The target is a DUF4136 domain-containing protein from Longimicrobium, and the sequence shown may be one domain of it.

Target sequence: MRYLTFAALACLSGCTAMRSTVSVPPDEIRSVVRLHTARGVRDLELTRNTFDRPRFVRMGSDAGLAALPGIYEQLGIPSAQVLNADEQLFGRRYMRARHELGGVRLSRYLNCGSTFVGGPDNYEIVLTVMTVMKPTGGGTAVRTWVDATGRDGAGSGTQPIQCSSTGLLEREIVHRLGGSGTGLASTASRD

The site lies mostly on beta strands, where hydrophobic side chains sit among several arginines. The binder is a helical minibinder of 64 residues.

Starting design: NEDIEDYIAATKQLRDAKEKGDGEKLPDLYRATFILEAKVDPDELDEYLEENGAESIEEFLAQQ

Predicted complex (target, then binder):
């Protein structure tokens, strides 16, 4: 009796295990870019957010690119545009933001450290958000990266603080792309 | 000055990776160019390019 109930819920047990296997990558991964400058080789160390890896969505890359302006605007990132059509690169660069982005506190999206300033909500953030849509069998591989620097205001003289992404903004973009695969087909007819 | 040279190098390497279709390098190279661009004073960059007879980084790299 109880095992037959579990057998009827075996999909749920498997789904639960599958849901629990969604790994949360480390908050931060470092990578190095080797630059070949006129003065020699230099290593540029990058702080890499954990959610810049490609994520799959079941929609065509052209449809995804067409959906991105509305998705970015919903997230509080207006005036985003195609930055490179051949690379299917879309985004907004050097957007100034303070306190929140699209009604969400910046501290939900960004980690700027905590030592002197208490978090990104207290800074002016210069934000760059970009999304690449690469065709991949049966859909699109979506990659978003978020780069942000915090400034503590005019006249401080301090260097900008490099912030890392929490991964929430990247996840929201992918989630809305997945939703827009069904919603955008009706959005043009309804609103 | 070192930020300008780093930025130009990153821009060249990004271009080269695009031309070769080296997709594995593109994400880090894009990120490098944007981080370095944010560090570079655009007036200083323009002066550096003008001193080398160029109006843009693309023109500067084409002269090499």
């Amino acid at each position: 009796m109880r095992y037959l109930t579990f057998a009827a819920l075996a999909c749920l047990s498997g789904c639960t295990a599958m849901r629990s296997t969604v790994s949360v990558p480390p908050d931060e991964i470092r990578s190095v870019v080797r630059l070949h400058t006129a003065r020699g080789v230099r290593d540029l160390e990058l702080t890499r957010n954990t959610f810049d890896r490609p994520r799959f969505v079941r929609m065509g890359s052209d449809a995804g690119l067409a959906a991105l302006p509305g998705i970015y605007e919903q997230l509080g990132i207006p005036s985003a545009q195609v930055l490179n059509a051949d690379e299917q690169l879309f985004g907004r660069r050097y957007m100034r933001a303070r306190h929140e982005l699209g009604g969400v506190r910046l501290s939900r999206y960004l980690n700027c450290g905590s030592t002197f300033v208490g978090g990104p909500d207290n800074y002016e953030i210069v934000l760059t958000v970009m999304t690449v849509m690469k065709p991949t069998g049966g859909g699109t591989a979506v990659r978003t990266w978020v780069d942000a620097t915090g400034r503590d205001g005019a006249g401080s003289g301090t260097q900008p603080i490099q912030c890392s992404s929490t991964g929430l903004l990247e996840r929201e973009i992918v989630h809305r792309l997945g939703g827009s695969g069904t919603g955008l087909a009706s959005t043009a007819s309804r609103d | 000055n070192e930020d300008i040279e780093d930025y130009i190098a990153a821009t060249k390497q990004l271009r080269d990776a695009k031309e070769k279709g080296d997709g594995e390098k593109l994400p880090d190279l894009y990120r490098a160019t944007f981080i370095l661009e944010a560090k570079v004073d655009p007036d200083e960059l323009d002066e550096y390019l003008e001193e080398n007879g160029a109006e843009s980084i693309e023109e500067f790299l084409a002269q090499q």

At the start, binder helix 1 lies against target Leu35, Thr37, Arg39 and Arg42, while helix 2 reaches target Val33, Leu44, Leu46, Arg48 and Arg93, among others. All structures and binding effects here come from modelling and assessing interfaces by computer, not from measurement. Each design is built on the current lead, the best so far, and compared with it.

## Design 1

Gln13Leu + Lys18Glu is predicted to bind far better and becomes the current lead. In helix 1, Gln13 hydrogen-bonds to the backbone of target Arg34 and His36, whereas leucine only grazes that strand. Binder Glu18 has no steady partner. The pose shifts, bringing binder Ala9 onto target Leu35 and binder Leu26 onto target Asn84. The gain may come from this reseating, but neither replacement can be credited alone.

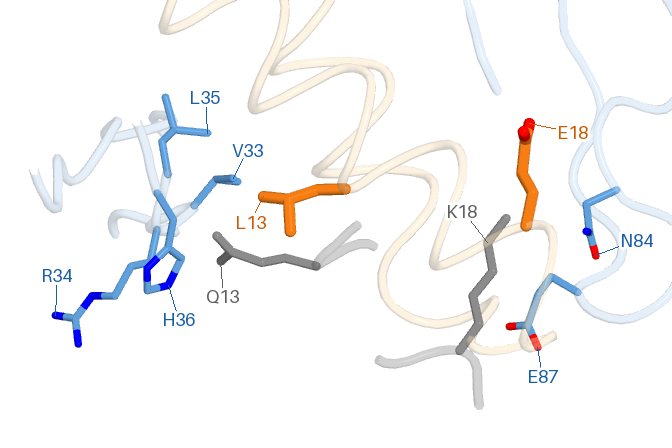
Gln13Leu + Lys18Glu near target Val33 to His36, Asn84 and Glu87, with old side chains gray, new ones orange and target residues blue. Each close-up shows one of several predicted models, with close polar atoms joined by dashes; the text counts only contacts that most of the models share.

## Design 2

With Glu5Asp + Phe34Met + Glu44Asp, predicted binding is far worse. The shorter Asp5 loses the salt bridge to target Arg39. In helix 2, Met34 keeps only part of phenylalanine's packing, against target Tyr94, Thr128 and Asp147. Binder position 44, in helix 3, has no steady contact either way. The two thinned contacts may explain the drop.

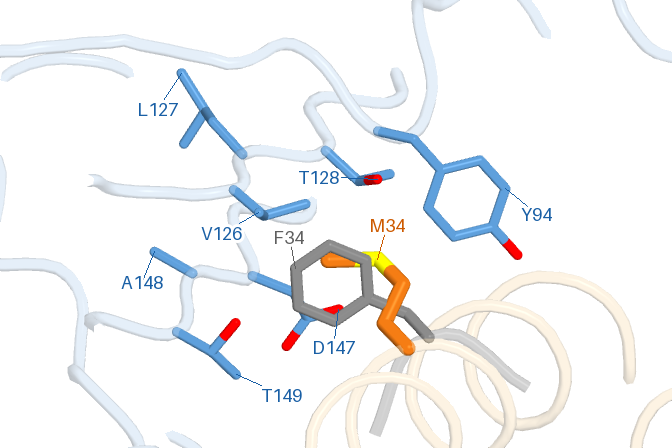
Phe34Met beside target Tyr94, Thr128, Asp147 and Thr149.

## Design 3

Ala9Ile + Leu29Tyr + Leu36Ile is also predicted to bind far worse. The three binder positions still meet target Leu35, Val33 and Leu44, respectively. Changed bulk or branching could spoil the fit, but the contacts do not explain so large a loss.

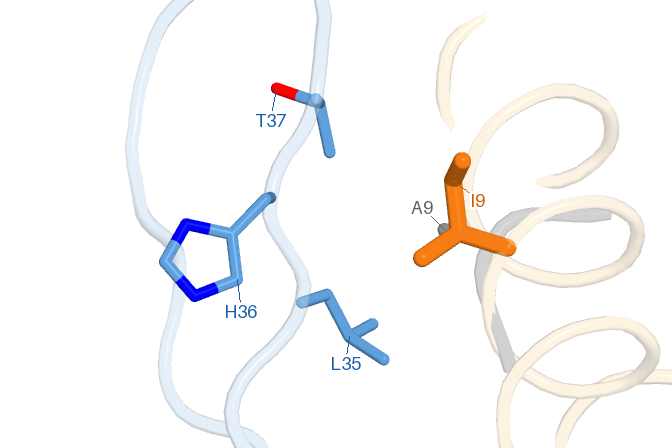
Ala9Ile beside target Leu35, His36 and Thr37.

## Design 4

Asp6Leu + Glu19His is predicted to bind better and takes over as the current lead. Binder position 6 gives up salt bridges to target Arg39 and Arg42, keeps its packing on Leu35 and Arg42, and adds Thr37. Binder Glu2 now pairs with target Arg42. Leucine plausibly suits the nonpolar surface here, though His19, which has no steady contact, could also contribute.

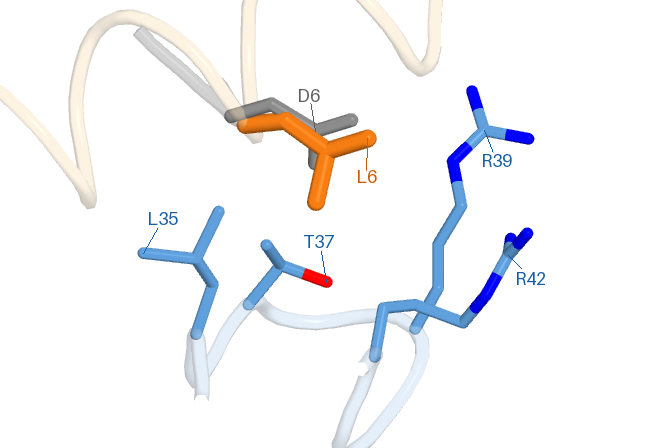
Asp6Leu among target Leu35, Thr37, Arg39 and Arg42.

## Design 5

Leu14Asp + Ala38Phe gives far worse predicted binding, and no reliable pose emerges. In the current lead, binder Leu14 just brushes target Arg93, and binder Ala38 lies at the edge of target Thr149, Pro160 and Gln162. Aspartate might destabilize helix 1, or the ring might lack room.

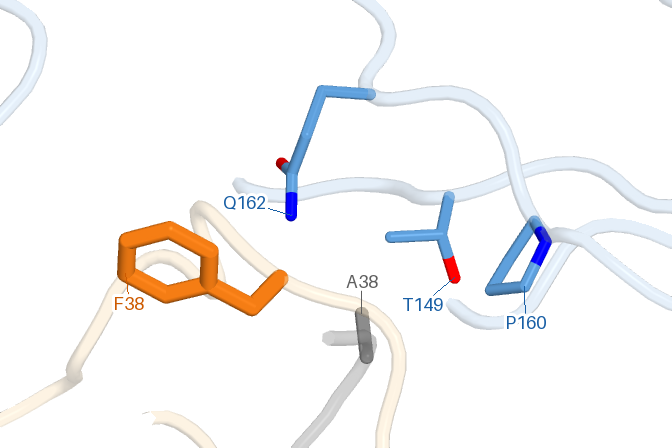
Ala38Phe laid onto the earlier pose, near target Thr149, Pro160 and Gln162.

## Design 6

Ala9Ile + Leu29Ser is predicted to bind far worse, again without a dependable pose. Isoleucine adds bulk where alanine already meets target Leu35, while serine removes a hydrophobic side chain near target Val33. Both designs containing Ile9 also replace binder Leu29, so the effects cannot be separated.

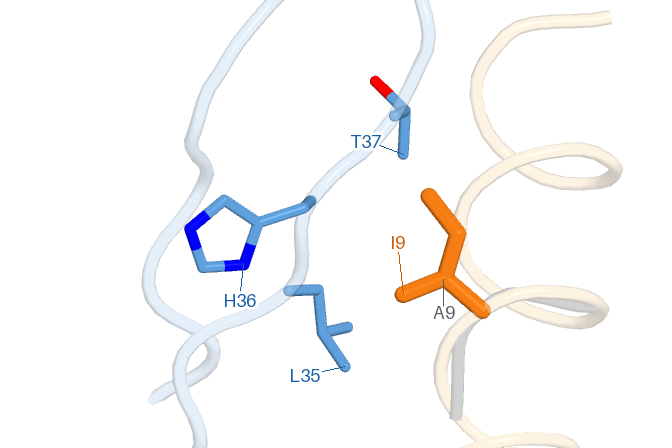
Ala9Ile laid onto the earlier pose, beside target Leu35, His36 and Thr37.

## Design 7

For Asp22Glu + Phe34Arg, the prediction is worse binding. Binder loop position 22 has no steady contact in either form. Arg34 trades broad packing for a hydrogen bond to target Thr128 and a salt bridge to Asp147. The pose shifts, and helix 2 loses packing on target Leu83, Asn84 and Leu89. The new polar contacts apparently do not repay these losses.

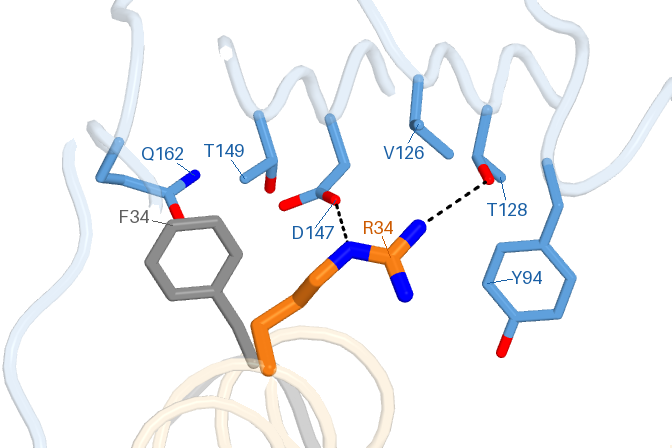
Phe34Arg near target Tyr94, Thr128 and Asp147, with the old binder laid onto the new pose.

## Design 8

Glu5Asp + Gly23Thr + Phe34Met is predicted to bind better, and all three replacements pass into the current lead. Gly23, early in helix 2, hardly reaches the target. Threonine offers both a methyl and a hydroxyl group: it packs on target Val132, hydrogen-bonds to Lys134 and makes a backbone hydrogen bond with Arg143. Binder Asp5 keeps the salt bridge to target Arg39 this time, and Met34 rests on target Asp147, Ala148 and Thr149. Binder Glu18 now engages target Asn84, Leu89 and Arg93.

Asp5 and Met34 also appear in design 2, with the opposite outcome. That points toward Thr23, but the designs differ at other positions too.

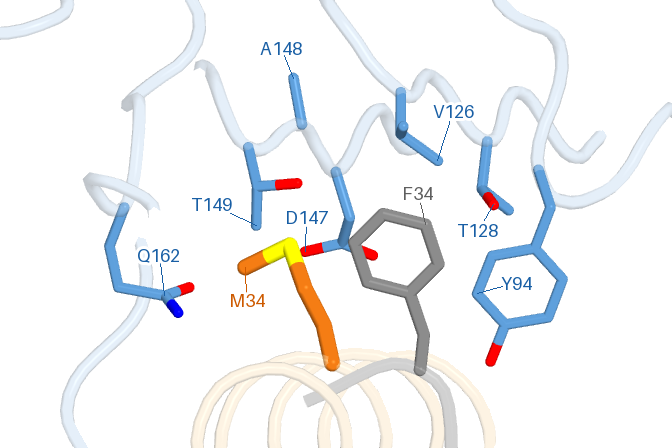
Phe34Met beside target Thr128, Asp147, Ala148 and Thr149.

## Design 9

Asn1Ala + Glu18Gln + Leu29Met is predicted to bind far worse and yields no trustworthy pose. Glutamine lacks the charge that pairs Glu18 with target Arg93, and methionine alters the side chain resting on target Val33. Either could matter, while binder Asn1 only skims target Arg39.

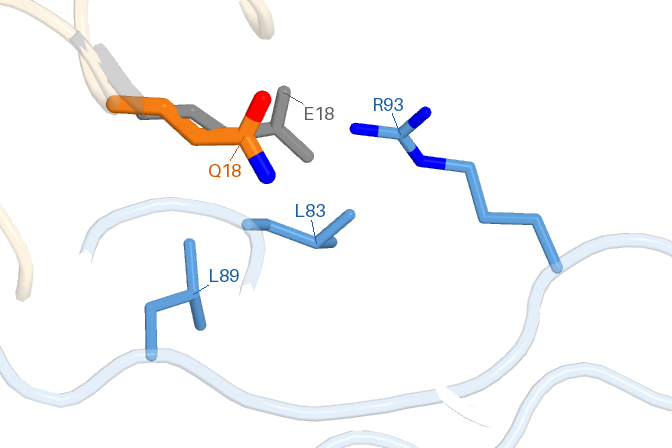
Glu18Gln laid onto the earlier pose, near target Leu83, Leu89 and Arg93.

## Design 10

Predicted binding is far worse with Glu18Lys + Arg31Gln. Binder Gln31 preserves arginine's packing on target Leu46 and Arg48 and its hydrogen bond to the Thr47 backbone. Lys18, however, loses all of glutamate's steady contacts. The pose shifts, and binder Thr23 leaves target Val132 and Lys134. Charge reversal near target Arg93 is the likelier cause.

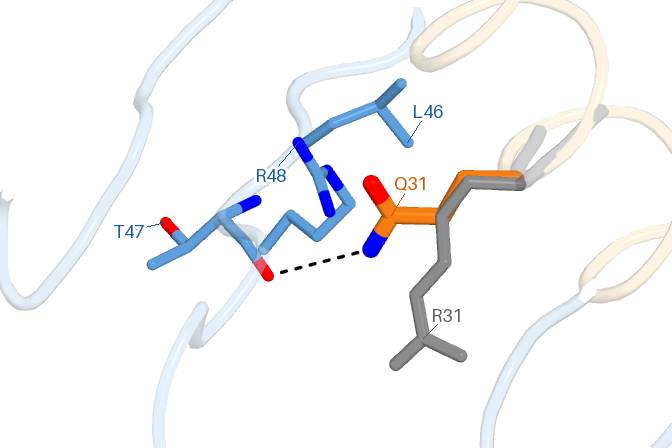
Arg31Gln beside target Leu46, Thr47 and Arg48, with the old binder laid onto the new pose.

## Design 11

Leu6Asp + Thr23Gly + Tyr30Phe is predicted to bind far worse. Asp6 regains a salt bridge to target Arg42, but glycine forfeits threonine's contacts with target Val132, Lys134 and Arg143. Phe30, lacking the hydroxyl, loses the hydrogen bond to target Arg93 and also its packing on Trp145. The restored charge pair seems too little compensation.

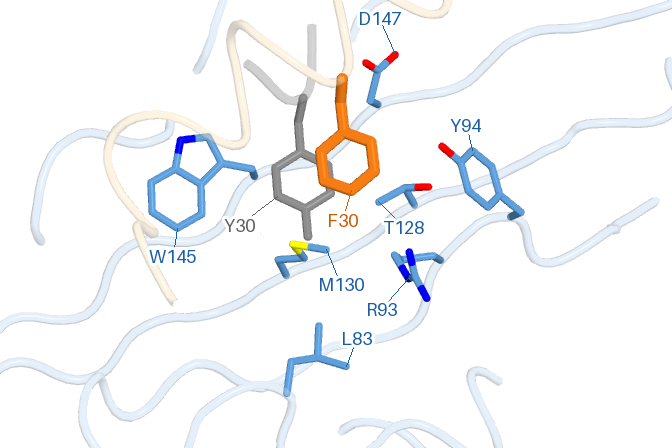
Tyr30Phe among target Arg93, Thr128, Met130 and Trp145.

## Design 12

Leu26Ile + Asp28Glu + Ile35Thr leads to far worse predicted binding, although two replacements look conservative. Leu26 packs on target Leu89 and Trp145, which isoleucine only grazes. Glu28 meets target Val33 in place of aspartate's bonds to Ser31 and Arg48. Binder position 35 remains marginal. Exact shape and reach seem to matter along helix 2.

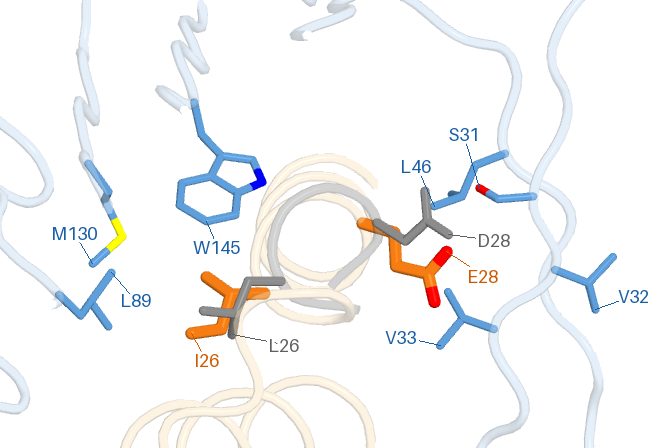
Asp28Glu + Leu26Ile near target Ser31, Val33, Leu89 and Trp145.

## Design 13

Pro27Glu + Met34Phe + Ile35Ser is predicted to bind far worse. Glu27 gains a salt bridge to target Arg143 but loses proline's packing on Arg48 and Asp52. Binder Phe34 lies on target Arg93 and Met130, and Ser35 hydrogen-bonds to target Asp147. In the shifted pose, binder Glu18 leaves target Asn84 and Leu89. The rearrangement may cost more than the new bonds provide.

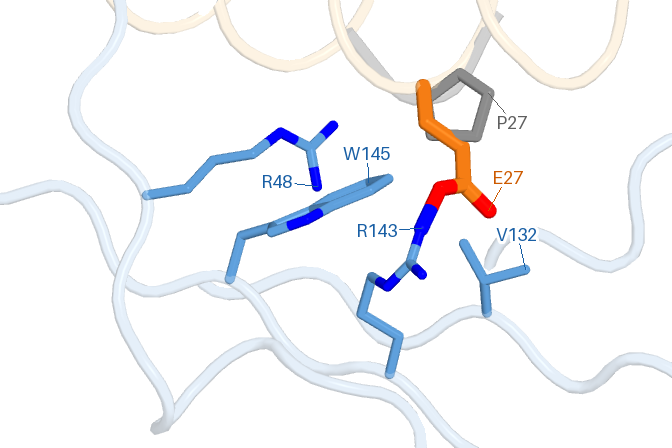
Pro27Glu near target Arg48, Arg143 and Trp145, with the old binder laid onto the new pose.

## Design 14

With Leu26Glu + Arg31Ala + Ala32Glu, the binder is predicted to bind far worse and has no convincing pose. Two charges replace side chains that pack on target Leu89, Trp145 and Val33, while alanine removes the long side chain lying along target Leu46 and Arg48. Each could plausibly disrupt the interface.

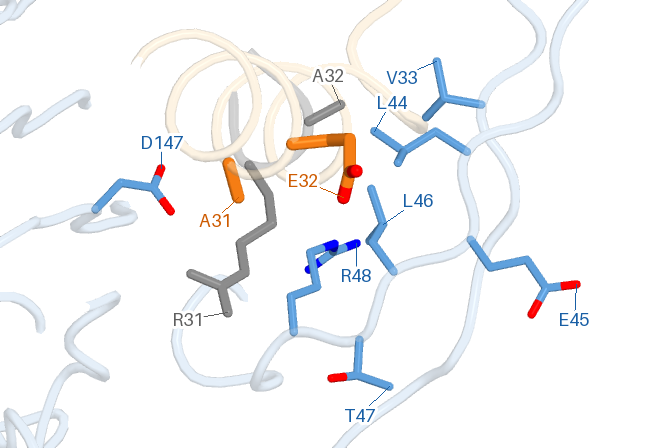
Ala32Glu + Arg31Ala laid onto the earlier pose, near target Val33, Leu46 and Arg48.

## Design 15

Ala10Thr + Met34Phe + Leu36Phe is predicted to bind far worse. Binder Thr10 and Phe36 keep their partners, target Leu35 and Leu44, but Phe34 retains only target Thr149 from methionine's contacts. Binder Ala32 also loses target Val33. The added bulk may keep the helices from seating closely.

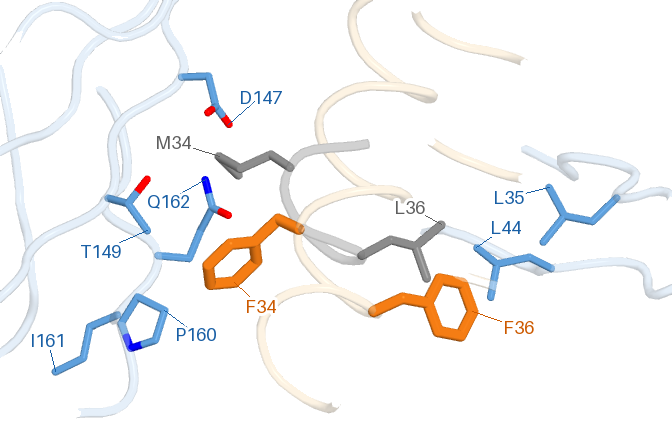
Met34Phe + Leu36Phe near target Leu44, Asp147 and Thr149.

## What the target wants

Design 8 is the overall best, with a confidently modelled interface and far better predicted binding than the start. It carries Glu5Asp + Asp6Leu + Gln13Leu + Lys18Glu + Glu19His + Gly23Thr + Phe34Met.

Final design: NEDIDLYIAATKLLRDAEHKGDTEKLPDLYRATMILEAKVDPDELDEYLEENGAESIEEFLAQQ

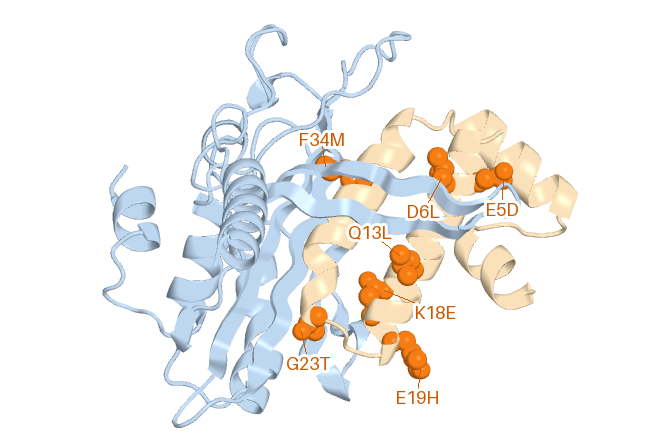
The final complex, with the target pale blue, the binder pale orange and side chains that differ from the start as orange spheres.

Because the replacements come in groups, preferences at single positions are inferences. On helix 1, the predictions favor leucine at binder position 6 and alanine at 10 against target Leu35, with acids at 2, 5 and 18 facing target Arg42, Arg39 and Arg93.

On helix 2, they favor a small polar threonine at 23 near target Val132 and Lys134, and Leu26, Pro27 and Tyr30 packed around target Trp145. Binder Asp28 and Arg31 engage target Arg48, while binder Leu29, Ala32 and Leu36 cover target Val33 and Leu44. Position 34 appears to want a hydrophobic side chain, with the choice of methionine or phenylalanine depending on the rest of the design.

The predictions argue against enlarging the binder's interface alanines, replacing Leu29, removing the negative charge at 18, or trading helix 2 packing for charged contacts.